# Design review: a minibinder against a Rap1a immunity protein domain

The target is a Rap1a immunity protein domain-containing protein from Paracoccaceae.

Target sequence: MKIRFLAPAALALGLSATLPAHADLVIQGRAAQALQCSALLYMVSDELYSAGYISKGDLDWAQSAAVVMLDHVPGTDEQKAQAMVQRFQKIFATRSLPDLMKEFDKTAPWCKKNFL

Starting binder: SPPSIPERAMLHHGGRRAGAANVPNVDKYVLAFSVFAVDEDDDEEGRAKVAEWRARRAAEGEADDPVFDDDPVRV

Backbone model:
């Protein structure tokens, strides 16, 4: 029987490997408006398609348009995806579906004019 | 086919509400979507949908420009 000594965990400060916030990309102003427009279009088209009110072709068009709007948002594709996650999370936390639809109705022509 | 940026973000969030069938006046929002999708220059039916949408908003007295959620997003 071989005796083994207990190796202490030398990395009690391993949590100090928490990464600092990398260089913050701040999406604001017109870019934040484009982000919001893209999120509203994606969410509304997805809901209308899932309920059978628009075709797959309409959905595909809307999803492509939502991507085009993100050309007005700075950052890498990964940064844009993380920004969209934050926006979806905020919308789900603060809007009912009827209120989301009302917001889309108010914003849609402005979004189209400005970012498509 | 790889997912688009909005699709990746929606999958990461993991939350979807089923429910557009339960939204009052859903035809109104289908019209709003159609206004978004239409090219007025190339489609007489599209121009008619825009006119219908404008008339409905005018009758409801709705403001022309929304107040956007302008909270900064940090990534």
């Amino acid at each position: 029987m071989k005796i083994r000594f207990l190796a202490p965990a030398a990395l009690a400060l391993g949590l100090s490997a928490t990464l600092p916030a990398h260089a913050d990309l701040v999406i604001q102003g017109r870019a934040a408006q484009a982000l919001q427009c893209s999120a509203l279009l994606y969410m509304v088209s997805d809901e209308l398609y899932s309920a059978g009110y628009i075709s797959k072709g309409d959905l595909d068009w809307a999803q492509s348009a939502a991507v085009v709007m993100l050309d007005h948002v700075p950052g890498t594709d990964e940064q844009k995806a993380q920004a969209m996650v934050q926006r979806f999370q905020k919308i789900f936390a603060t809007r009912s579906l009827p209120d989301l639809m009302k917001e889309f109705d108010k914003t849609a022509p402005w979004c189209k004019k400005n970012f498509l | 086919s790889p997912p688009s940026i909005p699709e990746r973000a929606m999958l990461h969030h993991g939350g979807r509400r089923a429910g557009a069938a339960n939204v009052p006046n859903v035809d109104k929002y289908v019209l709003a979507f159609s206004v978004f999708a239409v090219d007025e220059d190339d489609d007489e039916e599209g121009r008619a949908k825009v006119a219908e949408w404008r008339a409905r908003r005018a009758a409801e007295g709705e403001a022309d420009d929304p107040v956007f959620d302008d909270d900064p997003v940090r990534v």

All structures and effects on binding described here come from computational prediction, not from experiment.

## Helix 2 and its neighboring helices

The first variant is F33R/F36G, made on the starting binder as template. In helix 2, binder F33 rests among target L41, L48, I54 and F104, while F36 meets target W61, M69 and L116. Predicted affinity is far lower, and both mutations are dropped. No reliable pose emerges, but burying arginine among nonpolar side chains and putting glycine in a helix are both plausible costs.

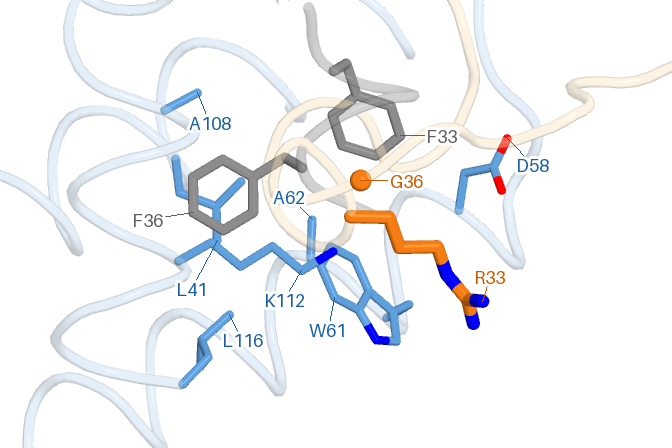
F33R/F36G laid onto the template's pose near target L41, W61 and L116, with old side chains gray, new ones orange and target residues blue. These views use one predicted model apiece and draw its polar contacts as dashes; only those that persist from model to model count as bonds in the text.

E7L/F36D changes the same F36 along with E7, which grazes target Y42 from helix 1. This variant is expected to be a much weaker binder, so the template stays. Its placement is uncertain; the likeliest problem is a carboxylate facing a largely hydrophobic site.

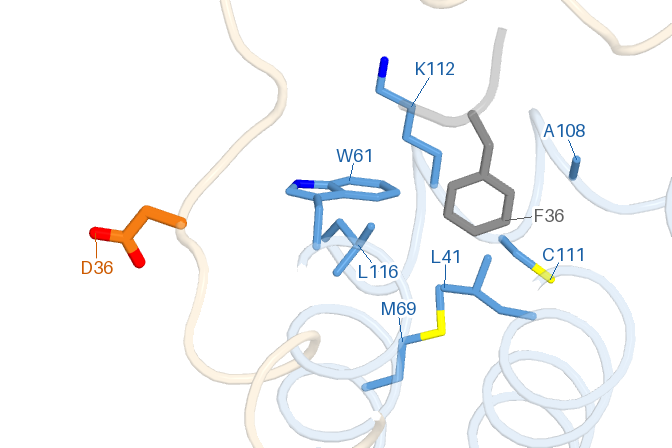
F36D laid onto the template's pose, among target L41, W61, M69 and L116.

In I5K/V26F/W53N, the original I5 lies against target L70 and A81, V26 touches target Y53, and W53 in helix 3 hydrogen-bonds to target D105 and rests on P109. The combination is predicted to weaken binding and is set aside. The pose shifts, and although F26 reaches target L48 and M101, neither K5 nor N53 holds a contact. Those losses may outweigh the added packing.

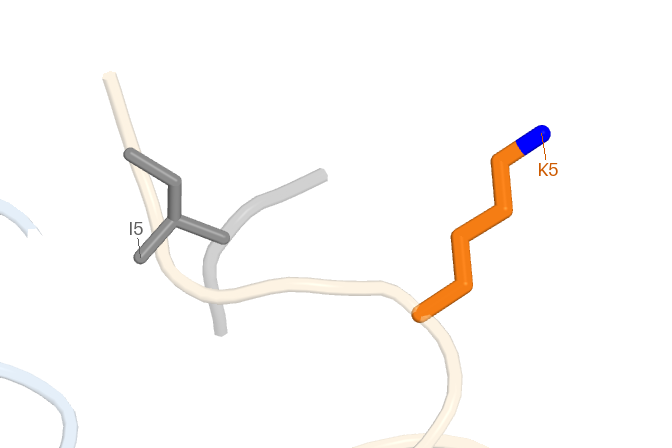
I5K, with the old binder laid onto the new pose.

## Helix 1 and the loop that follows

R17L replaces a loop arginine that leans on target F92. Predicted affinity is about the same, and the template keeps arginine. Leucine adds target M43, L97 and L100 to its neighbors, so the contacts do not explain the lack of gain.

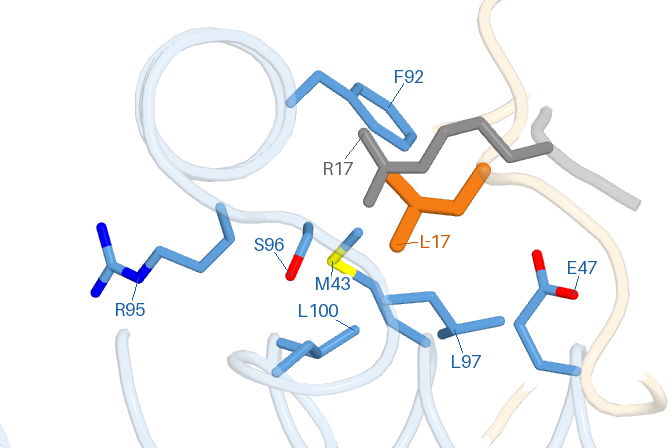
R17L beside target M43, F92, L97 and L100.

Within helix 1, P6V/H12L alters a proline nestled against target Y42, V67, L70 and M84, and a histidine on target V85. The variant ranks about level and is not adopted. V6 keeps most of the proline's partners and L12 still meets target V85, suggesting that these side chains do similar jobs.

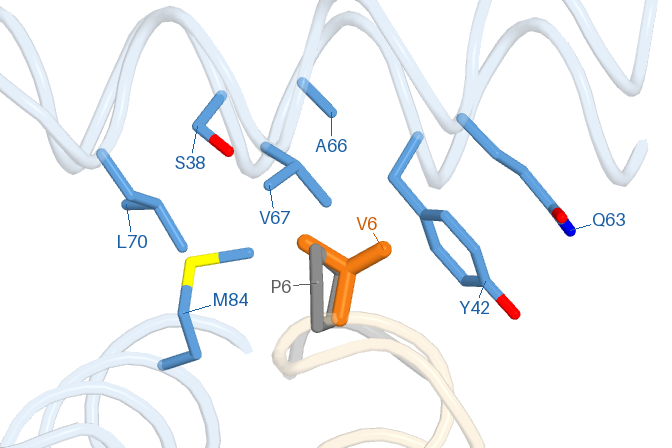
P6V among target Y42, A66, V67 and M84.

G15M/V23W/V35Q changes loop residue V23, which sits on target L97, P98 and M101, plus G15 and V35, which only brush the target. It is expected to reduce affinity and is discarded. W23 extends to target E47, L48 and Y53, but binder M10, A32 and F33 each lose some packing. The bulky ring may disturb the neighboring fit, though its effect is not isolated.

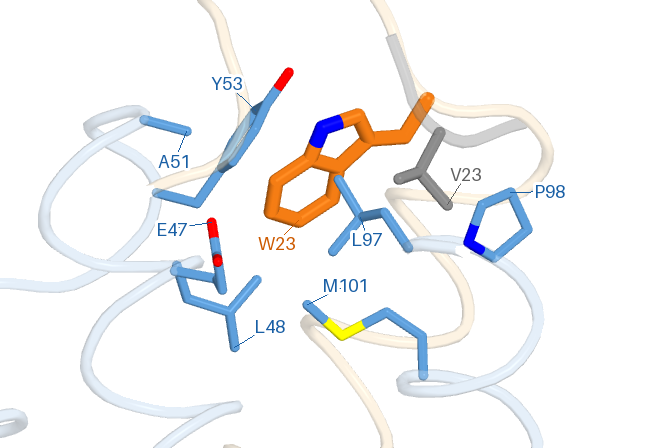
V23W near target E47, L48, Y53, L97 and M101.

## Helices 2 and 3 and the tail

F36A/D64E shortens the phenylalanine lying against target L41, W61 and F104, and lengthens a loop aspartate that skims target K106. The variant ranks higher and becomes the template. A36 only lightly touches its site and E64 has no lasting partner, while binder W53 gains a hydrogen bond to the backbone of target D105 and binder R57 meets target K106. A small, helix-favoring residue at 36 may let the binder settle better.

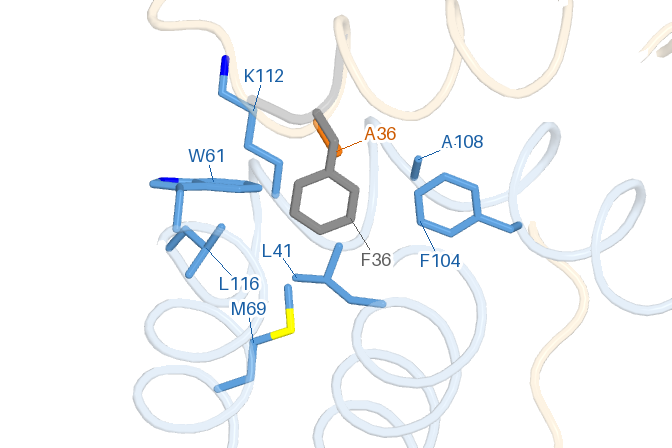
F36A facing target W61, F104, A108, K112 and L116.

W53Y/R74E alters the tryptophan on target D105 and P109, and a tail arginine that touches target V26 and bonds through its backbone to target Q86. Predicted affinity hardly moves, and the template stands. Binder Y53 retains the P109 packing and the bond to the D105 backbone, and E74 keeps the arginine's contacts, which probably accounts for the tolerance.

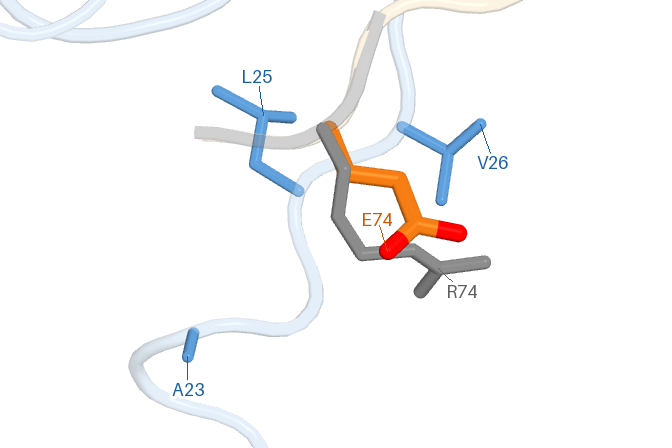
R74E beside target A23, L25 and V26.

## Helix 1 at target F92

H13F puts a larger, nonpolar ring where histidine contacts target F88, Q89 and F92. The mutation is predicted to weaken binding sharply and is rejected. The complex cannot be modelled with confidence, so crowding is only a possible explanation.

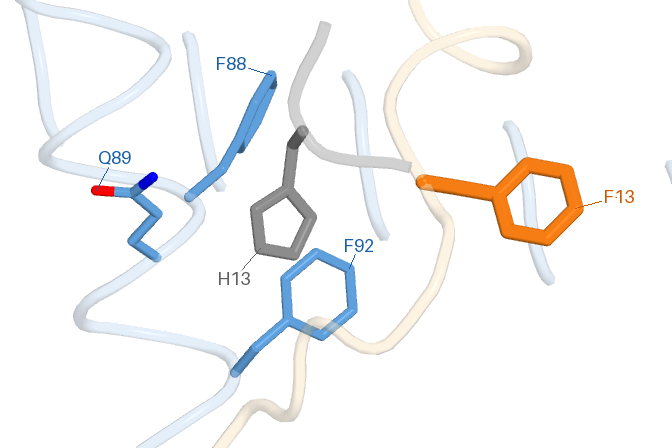
H13F laid onto the template's pose, against target F88, Q89 and F92.

H13A trims that same histidine to a methyl group. This is expected to enhance affinity, and it joins the template. Alanine makes only glancing contact, but binder R16 now forms a salt bridge with target D46. Together with H13F, this suggests a tight spot where a small residue lets the adjoining loop approach.

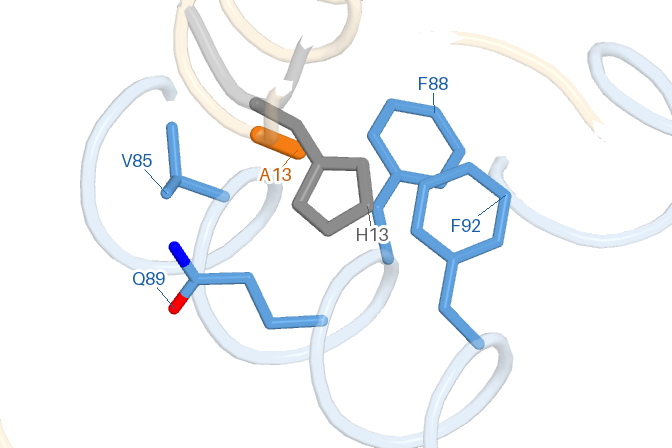
H13A near target V85, F88, Q89 and F92.

## The acidic tail and helix 2

E64D restores the starting aspartate where glutamate has no stable target contact. No real change in affinity is predicted, and E64 stays. D64 merely skims target K106, which points to F36A as the source of the earlier gain from F36A/D64E.

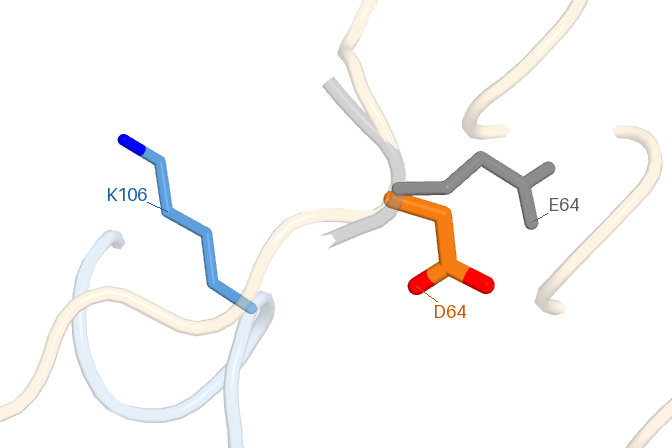
E64D beside target K106.

F33I/D69Y replaces the ring enclosed by target L41, L48, W61 and F104, and an aspartate paired with target R87, K90 and R95. Predicted affinity is lower, so neither is kept. I33 reaches only target S45 and F104, and Y69 finds no steady partner. An underfilled pocket, lost charge pairing or both could be responsible.

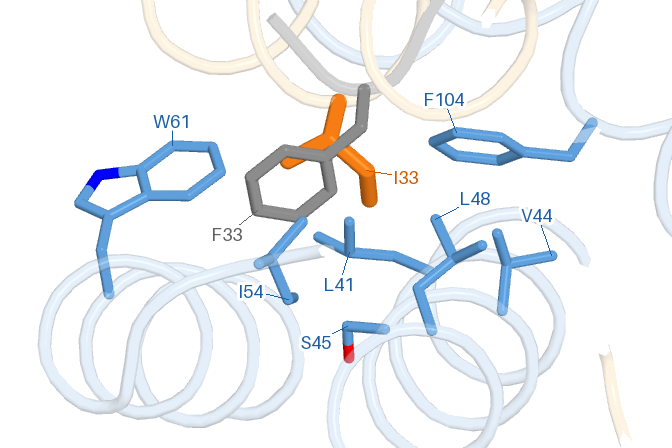
F33I among target L41, S45, L48, W61 and F104.

## Helix 1 and the contacting loops

M10Y/A20I/D71G changes a methionine on target Y42, F88 and F92, an alanine whose backbone bonds to target E47, and an aspartate paired with target K90. The variant is expected to be a stronger binder and takes over as template. Y10 adds packing on target M43 and a hydrogen bond to D46, and I20 covers target L48, A51, Y53 and M101. G71 gives up the salt bridge but keeps its backbone bond to target R87. Broader hydrophobic coverage is a likely reason, though no single mutation can be credited.

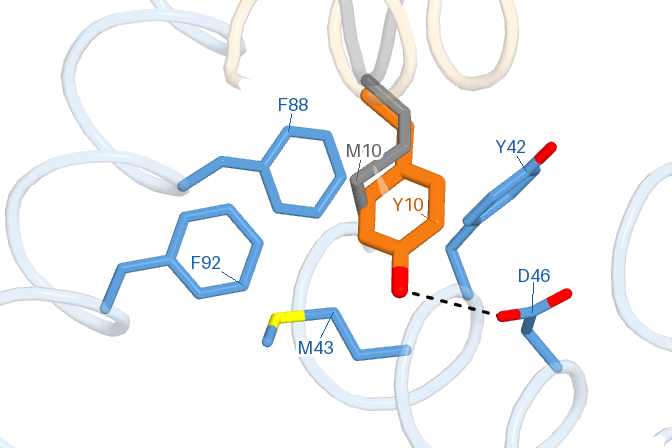
M10Y among target Y42, M43, D46, F88 and F92.

R17L returns on this template, where the arginine still touches target F92. It ranks about the same and is left out. Leucine spreads onto target M43, L97 and L100, while binder Y10 loses its bond to target D46 and binder I20 leaves target M101. The gains and losses may cancel.

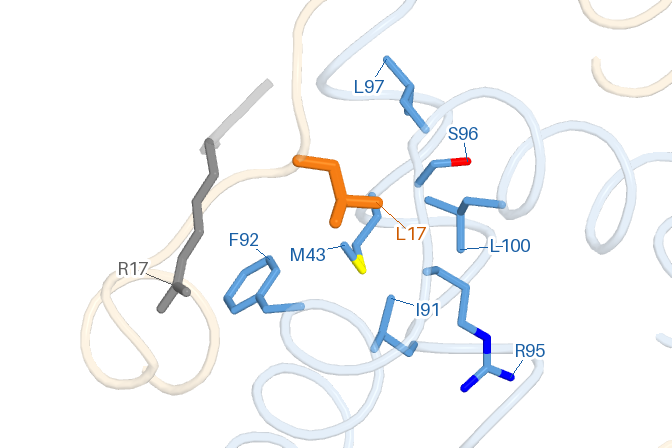
R17L near target M43, F92, R95, L97 and L100.

In A13G/R56M/D70N, A13 rests on target F92, R56 pairs with target D105, and D70 forms salt bridges with target R87 and R95. Predicted affinity is much lower, and the template is unchanged. N70 preserves hydrogen bonds but not the salt bridges, M56 disengages, and G13 makes only faint contact. Lost charge pairs and a more flexible helix 1 could each contribute.

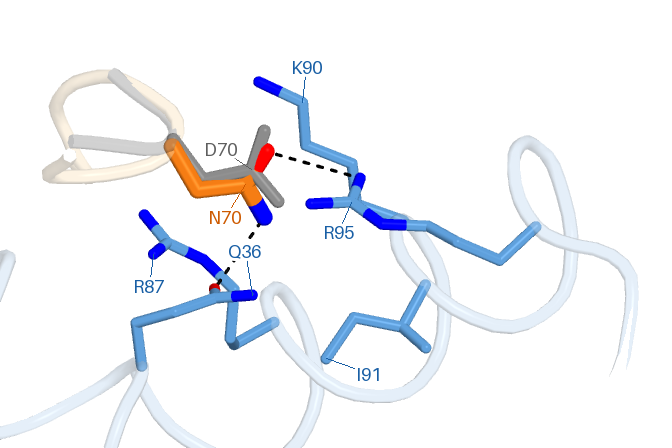
D70N beside target Q36, R87, K90 and R95.

I5A/Y10F/V38I shrinks the isoleucine on target L70 and A81, removes the hydroxyl bonded to target D46, and enlarges a valine whose backbone bonds to target K112. Binding is predicted to be essentially unchanged, and the mutations are not carried forward. A5 touches only target A81, F10 keeps the aromatic packing, and I38 keeps the backbone bond. The ring at 10 seems to matter more than its hydroxyl, although a new salt bridge from binder R8 to target D77 may offset losses.

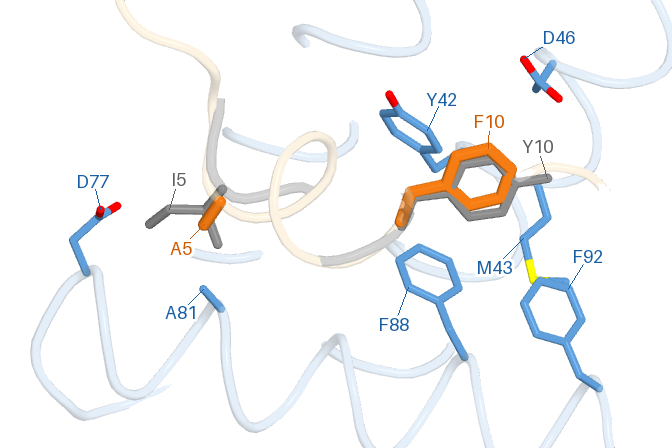
Y10F and I5A with target Y42, D46, A81, F88 and F92.

I20L swaps isomers at the loop position covering target L48, A51, Y53 and M101. The variant ranks alongside the template, which retains isoleucine. Leucine covers the same patch and also reaches target E47 and L97, so either shape appears to fit.

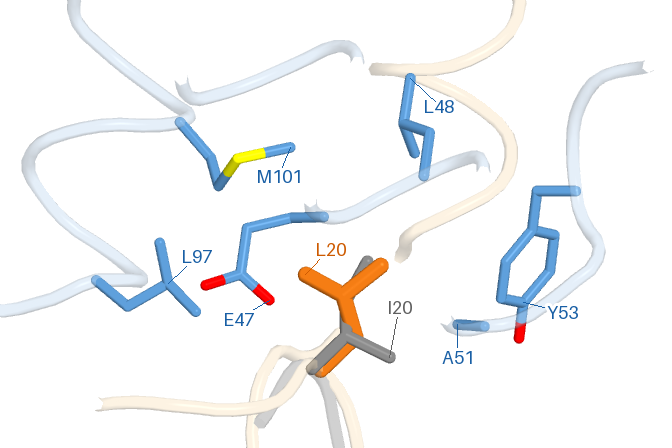
I20L against target L48, A51, Y53 and M101.

V23A/D70K shortens the valine on target L97, P98 and M101 and reverses the charge facing target R87 and R95. The pair is expected to reduce affinity and is not kept. A23 loses its hold, and K70 pairs with target E103 but sits near the positive R95. Both lost packing and repulsion are plausible causes.

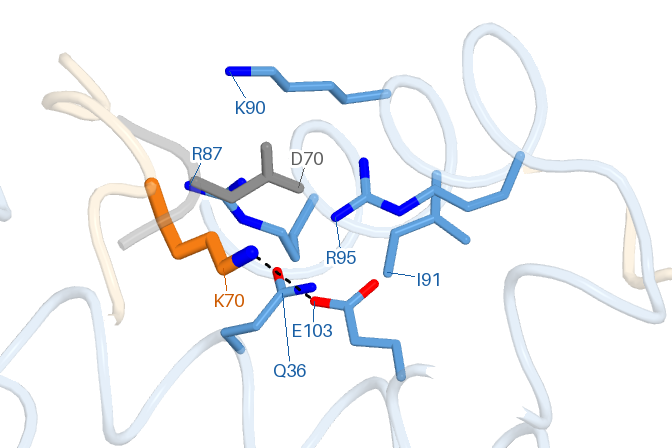
D70K among target Q36, R87, R95 and E103.

## The whole interface

The best design carries M10Y/H13A/A20I/F36A/D64E/D71G. It ranks far higher than the start, and its interface is predicted with confidence.

Final binder: SPPSIPERAYLHAGGRRAGIANVPNVDKYVLAFSVAAVDEDDDEEGRAKVAEWRARRAAEGEAEDPVFDDGPVRV

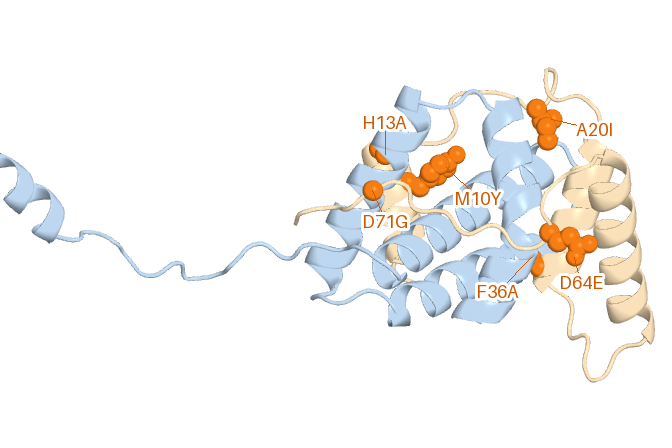
The final complex, with the target pale blue, the binder pale orange and side chains that differ from the start as orange spheres.

The predictions favor hydrophobic side chains sized to their sites. In the best design, binder F33 fills the pocket around target L48, W61 and F104, and an aromatic residue at binder position 10 lies on target Y42, F88 and F92. Isoleucine or leucine at 20 and valine at 23 cover the patch around target Y53 and M101. At binder positions 13 and 36, alanine is favored over the original rings, even though it touches less of the target.

Around this core, the favored designs match the target's charges: binder D70 faces target R87 and R95, R56 and R57 face target D105, and R16 faces target D46. Binder position 53 accepts tryptophan or tyrosine, both able to pack and donate a hydrogen bond. In the tail, F68 lies against target W110, and V73 and V75 pair with the target backbone, though no variant tests these residues.

The clearest thing the predictions argue against is phenylalanine at binder position 13. On the less direct evidence of combined mutations, they also disfavor charge at 33 or 36, glycine in the contacting helices, a smaller residue at 33, a much larger or smaller one at 23, and removal of the acid at 70.